# Reshaping a minibinder against a Mycobacteriales oxidase

The target is an oxidase from Mycobacteriales, or possibly one domain of it. Its site spans helices, strands and loops, mixing hydrophobic side chains with hydroxyl groups and positive charges.

Target: MFTYFNRCSNLRLETVKPMTTTTRDVAAFKRAVGHFPTGLTIVTAHHGATPVGMTLQSFMSLSLDPMLIALAVARTSTTWPLIEPTGSFAVNILAGHHHSLARRFAVRSENRFESVEYTTSRAGNPVFTDSVAWLDCRTHRIVDGGDHWIVMADVIEIGGAPDDTAEPALVFFRSRFHRTTTPHPEEGTP

Starting binder, 66 residues: MTVEEFKRELEENYGDDPDVQAILRAAENPEKAERLRKYYDDIEDDVSHEMKKQIIIDYYKELIKQ

A model of the two together, with the target as the first chain:
Amino acid sequence: MFTYFNRCSNLRLETVKPMTTTTRDVAAFKRAVGHFPTGLTIVTAHHGATPVGMTLQSFMSLSLDPMLIALAVARTSTTWPLIEPTGSFAVNILAGHHHSLARRFAVRSENRFESVEYTTSRAGNPVFTDSVAWLDCRTHRIVDGGDHWIVMADVIEIGGAPDDTAEPALVFFRSRFHRTTTPHPEEGTP
Amino acid sequence: MTVEEFKRELEENYGDDPDVQAILRAAENPEKAERLRKYYDDIEDDVSHEMKKQIIIDYYKELIKQ
Repeated sequence: MFTYFNRCSNLRLETVKPMTTTTRDVAAFKRAVGHFPTGLTIVTAHHGATPVGMTLQSFMSLSLDPMLIALAVARTSTTWPLIEPTGSFAVNILAGHHHSLARRFAVRSENRFESVEYTTSRAGNPVFTDSVAWLDCRTHRIVDGGDHWIVMADVIEIGGAPDDTAEPALVFFRSRFHRTTTPHPEEGTP
Repeated sequence: MTVEEFKRELEENYGDDPDVQAILRAAENPEKAERLRKYYDDIEDDVSHEMKKQIIIDYYKELIKQ
């Protein structure tokens, strides 16, 4: 609700509201960006002695020199405030079999890590060794991104499943969880 | 959030999805509505709205299998 009946309202308005919102329709925006397939990650850290983690779709590689990634974290996140003060976290890039794990870390629970297998990075962060890959990170810079924080981080350790495993990656596309399949065939290959 | 707010959010944002309509019909039962609302309310803002939708749909589908 706005304190709107200003001069402009009186001059032109009787039922103007929907026209302004329809030029930037939120529903259309959500559908459009949903056509961009993403991987999924779980960002993990320790808060004191307690492992914490959060599912995050908004991950990108950013820079080779310095070696950086970026995340977009909601300002309303309940987990990020537990991670942020340490400046240290891991990003676990999820495999196709991690669908249930991704959902588990997207929903608040007192026992997110119960019965979850993990090891620790050199910096002490939880990592899922059956991830496609994981990146151990130090926060580089946090900047404003509207209703999100943009978190840039230095990559300080890299690991994951052996490269010779044929593990599919977990994907989110058009409102569905998917897995990668075999690579596009080369021409002339039977 | 309230049950009414939960139902309104689903209808306004995802009302054209048949699976969401099934959730809304199930939510006419007060006990089911509260269970669904509670789970939805616990989905973190860290994931997209489209993923929130799919997570509640997946949860609902698991419930009706039991």

The binder docks through helix 3, helix 4 and the loop between them. Every structure and outcome here is a computed prediction, with no laboratory measurement behind it. Each mutant is compared with the reference, the best design so far, and substitutions always refer to the binder.

## Y14F and E62A

Y14 in helix 1 has no steady target contact, while E62 in helix 4 forms a salt bridge with the target's R103. The modelled interface is about the same, so the reference stays. Neither new residue holds a contact, suggesting that this bridge is dispensable.

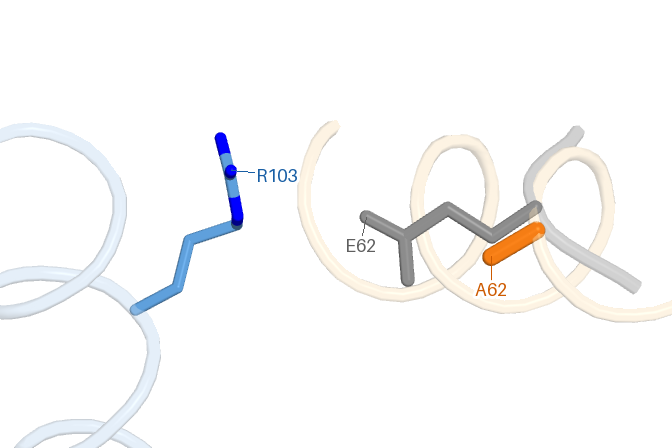
E62A beside the target's R103, with the old side chain gray, the new one orange and target residues blue. The close-ups each come from a single predicted structure, whose polar contacts are dashed; the text follows the consensus of the predictions, so the two can differ.

## E50D and I55R

In helix 4, E50 hydrogen-bonds to the target's S175 and I55 rests against its R103. The modelled interface deteriorates sharply, leaving no reliable pose. Arginine at 55 may repel R103, or the shorter aspartate may fall short of S175; the pair does not separate these possibilities.

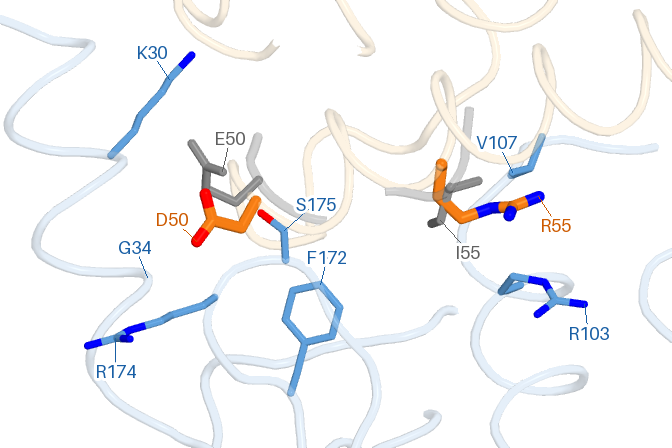
E50D and I55R, with target residues including R103, F172 and S175.

## D45L

The loop residue D45 lies against the target's T76 and hydrogen-bonds to it. With leucine, the modelled interface deteriorates so far that the binder cannot be placed with confidence. Leucine's side chain cannot accept a hydrogen bond, so this polar pairing probably helps anchor the loop.

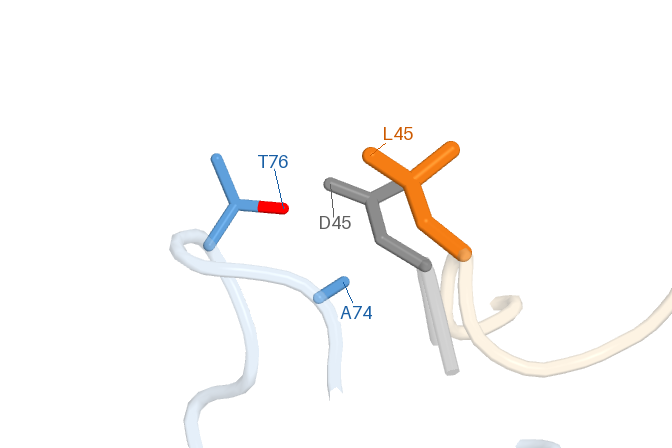
D45L near the target's A74 and T76.

## E44F and E50R

E44, in the loop, hydrogen-bonds to the target's T78, pairs backbones with A106 and forms salt bridges with R108 and R112. E50 bonds to the target's S175. The modelled interface holds level, and neither substitution is kept.

F44 retains the backbone bond and lies against the target's A106, V107, R108 and R112. R50 keeps the S175 bond and reaches the target's K30 and R31. Binder K53 gains a bond to the S175 backbone, while binder D41 loses its bond to R108. New packing may offset the lost polar contacts.

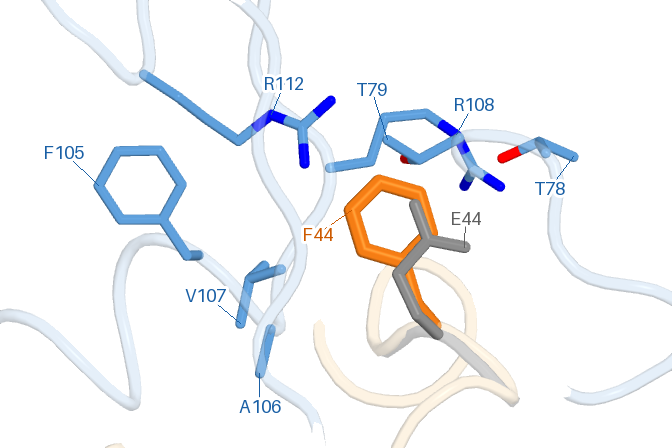
E44F among target residues including T78, A106, R108 and R112.

## D41S and K65A

D41 in helix 3 bonds through its backbone to the target's R108, and K65 in helix 4 makes no lasting contact. The modelled interface improves, making this mutant the reference. S41 keeps the same bond and A65 stays clear of the target, so the contacts explain neither the gain nor which substitution supplies it.

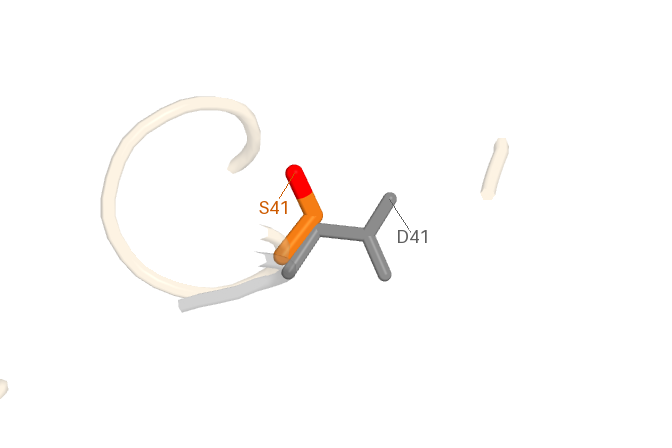
D41S, with no target residue close enough to draw.

## K32Y

K32 sits in helix 3 without a steady partner on the target. Tyrosine leaves the modelled interface essentially unchanged and is not kept. It finds no partner either.

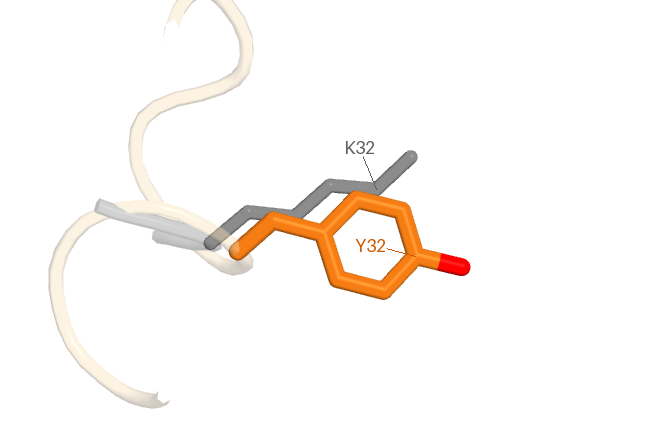
K32Y, with no target residue within drawing range.

## M51N

From helix 4, M51 nestles against the target's L40, Q57, F172 and F177. A severe deterioration of the modelled interface follows, with no dependable pose. Short, polar asparagine is probably a poor filler for this largely hydrophobic patch.

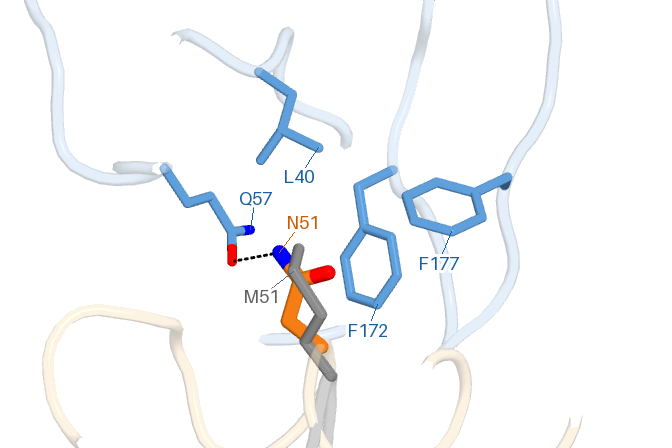
M51N with the target's L40, Q57, F172 and F177.

## N13H and I43R

N13 in helix 1 grazes the target's K30, and I43 in the loop brushes its A106 and V107. The modelled interface deteriorates drastically, and the docking becomes uncertain. Arginine near the target's R108 could be repelled or could disturb the loop, though H13 may share responsibility.

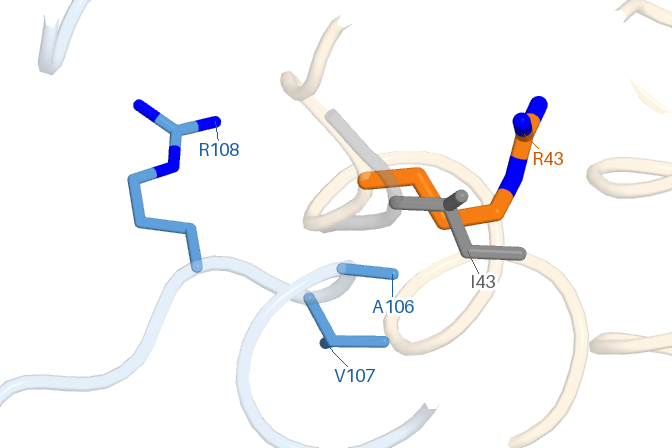
I43R near the target's A106, V107 and R108.

## D42E and M51V

D42 in helix 3 holds the target's R108 through a backbone hydrogen bond, packing and a salt bridge. M51 covers the hydrophobic patch. This time the modelled interface deteriorates, and the reference stands.

E42 preserves the R108 contacts, and binder D46 gains packing on the target's S77. V51, however, reaches only the target's F172. That shrunken footprint is the likelier cause, and together with M51N it suggests that position 51 needs length as well as hydrophobicity.

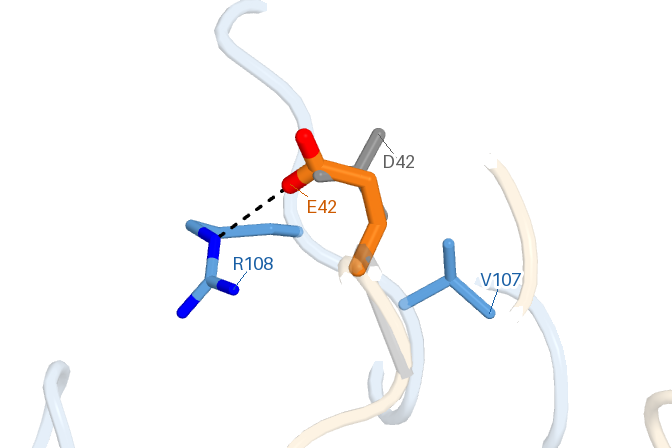
D42E beside the target's V107 and R108.

## D58E

In the reference, D58 of helix 4 only skims the target's H99, R103 and F177. Glutamate improves the modelled interface and is carried forward. E58 hydrogen-bonds to H99, forms a salt bridge with R103 and packs against both R103 and F177. One extra methylene apparently brings the same charge within reach of its partners.

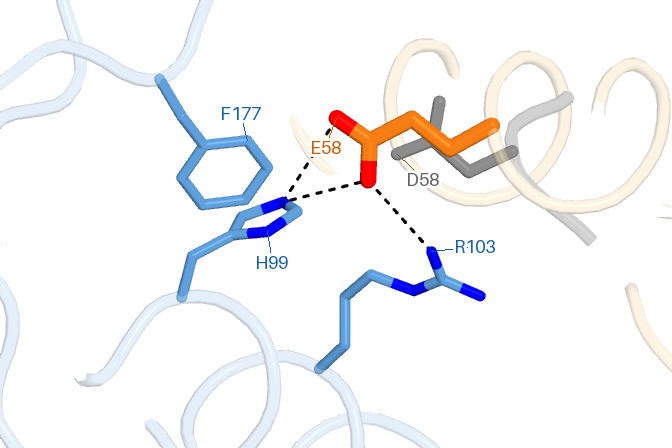
D58E with the target's H99, R103 and F177.

## E12Y

E12 in helix 1 makes no consistent target contact. The modelled interface comes out much the same, so the reference remains. Y12 gains no contact, and binder S48 loses a backbone hydrogen bond to the target's Q57 at no evident cost.

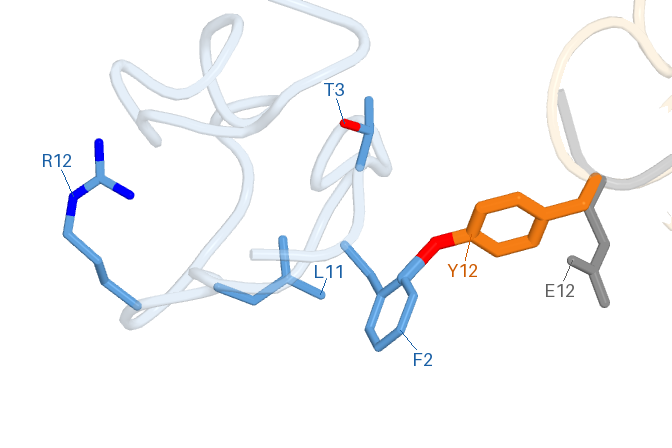
E12Y near the target's F2, T3, L11 and R12.

## E50M

E50 hydrogen-bonds to the target's S175. With methionine the modelled interface neither improves nor deteriorates appreciably, and glutamate stays. M50 leans on the target's K30 and S175, while binder I55 picks up the target's F177. Packing seems able to stand in for the hydrogen bond.

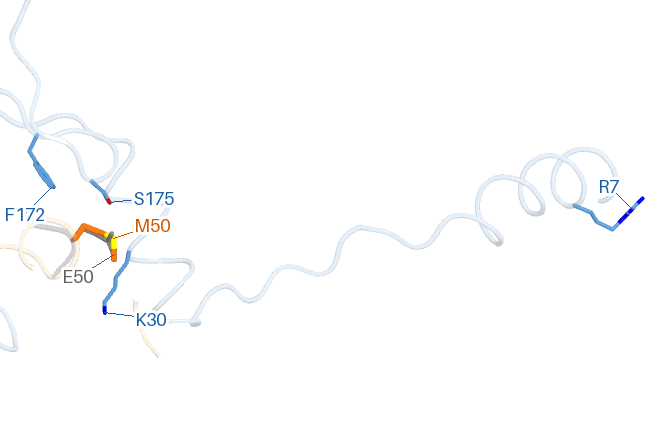
E50M with the target's R7, K30, F172 and S175.

## E12W

Here the noncontacting E12 becomes tryptophan. Little changes in the modelled interface, and the mutant is set aside. W12 has no steady contact, and binder E58 loses its packing on the target's R103. Neither aromatic residue appears to find a surface to settle on from position 12.

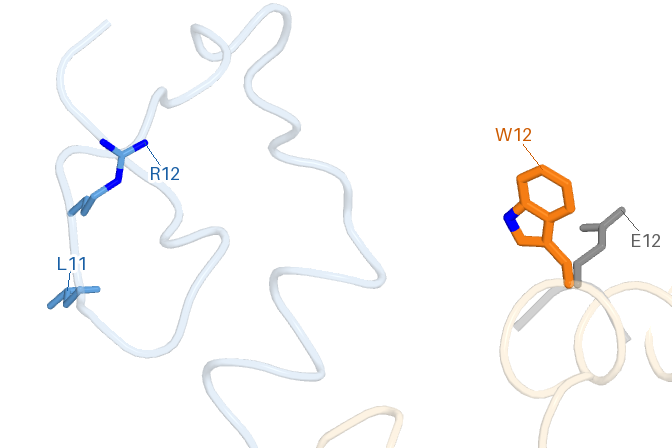
E12W near the target's L11 and R12.

## L10V and H49D

L10 in helix 1 has no stable target contact, while H49 in helix 4 now rests on the target's Y4. The modelled interface improves, and both substitutions enter the reference. D49 lies against the target's K30 and forms a salt bridge with it. This charge pairing is the plausible cause, although V10, still without a contact, could contribute indirectly.

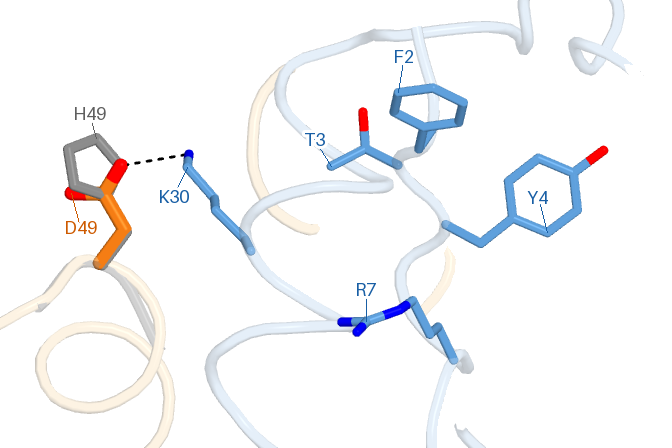
H49D with target residues including Y4, R7 and K30.

## I43W and E58F

I43 lightly touches the target's A106 and V107, and E58 engages its H99, R103 and F177. The modelled interface deteriorates heavily, with no trustworthy pose. Phenylalanine cannot reproduce glutamate's hydrogen bond or salt bridge, and tryptophan may crowd the loop. Either could be responsible.

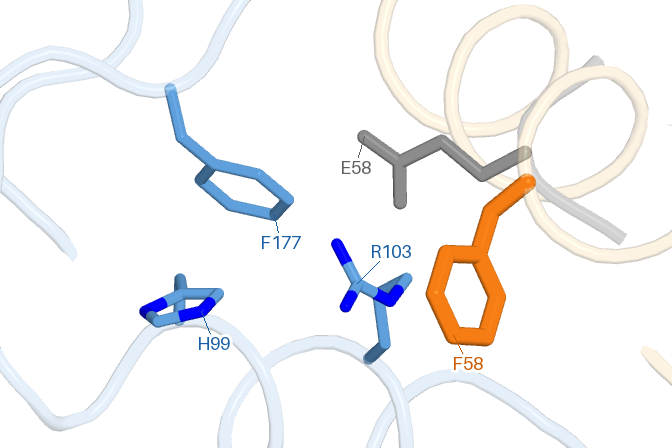
E58F with the target's H99, R103 and F177.

## E44K and V47N

E44 bonds to the target's T78 and A106 and pairs with R108 and R112. V47, also in the loop, sits against the target's T55. Together the substitutions make the modelled interface deteriorate, and both are dropped.

K44 keeps the A106 backbone bond and adds bonds to the target's T79 and G53 backbone, but puts a positive charge near R112. N47 leaves T55 for A106, and binder I55 loses the target's R103. Since the F44 mutant managed without the salt bridges, repulsion or the change at 47 is a likelier cause than their loss alone.

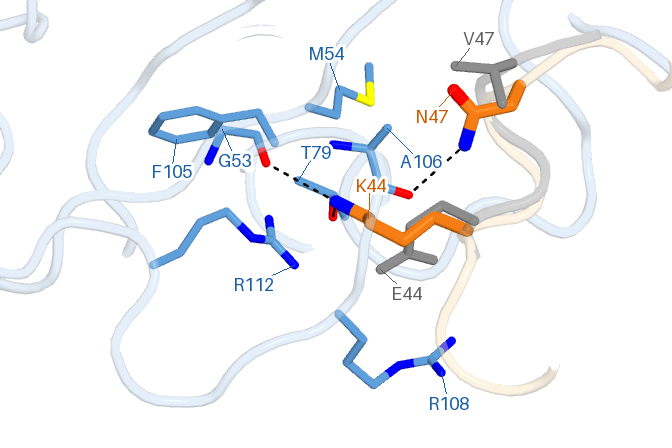
E44K and V47N among target residues including G53, T79, A106 and R112.

## The resulting design

The best design carries L10V, D41S, H49D, D58E and K65A. Its modelled interface is confidently predicted and greatly improved over the start.

Final binder: MTVEEFKREVEENYGDDPDVQAILRAAENPEKAERLRKYYSDIEDDVSDEMKKQIIIEYYKELIAQ

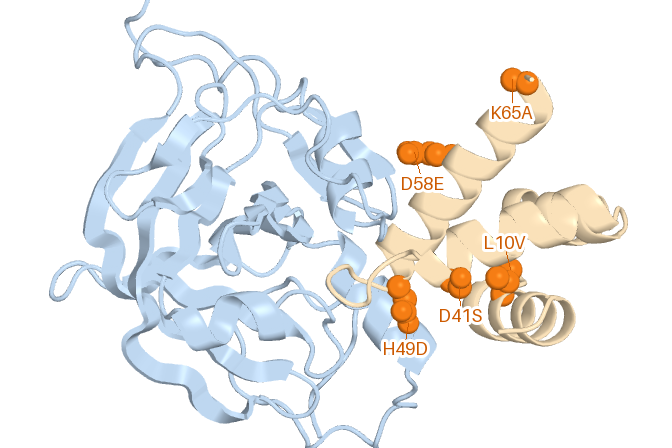
The final complex, with the target pale blue, the binder pale orange and side chains that differ from the start as orange spheres.

## What this target wants

The predictions favor a long hydrophobic side chain at binder position 51, with methionine covering the target's L40, F172 and F177. They also favor well-placed acids: aspartate at 45 for the target's T76, glutamate at 58 for H99 and R103, and probably aspartate at 49 for K30. Binder positions 41, 42 and 44 add backbone bonds to the target's R108 and A106, with an acid at 42 also pairing with R108.

Binder position 50 accepts several long side chains, the salt bridge from 62 looks optional, and aromatics at 12 and 32 add little. The clearest things to avoid are a short, polar residue at 51 and leucine at 45. Paired substitutions also suggest caution with valine at 51, bulk at 43, an aromatic at 58, and positive charge at 43, 44 or 55, close to the target's arginines.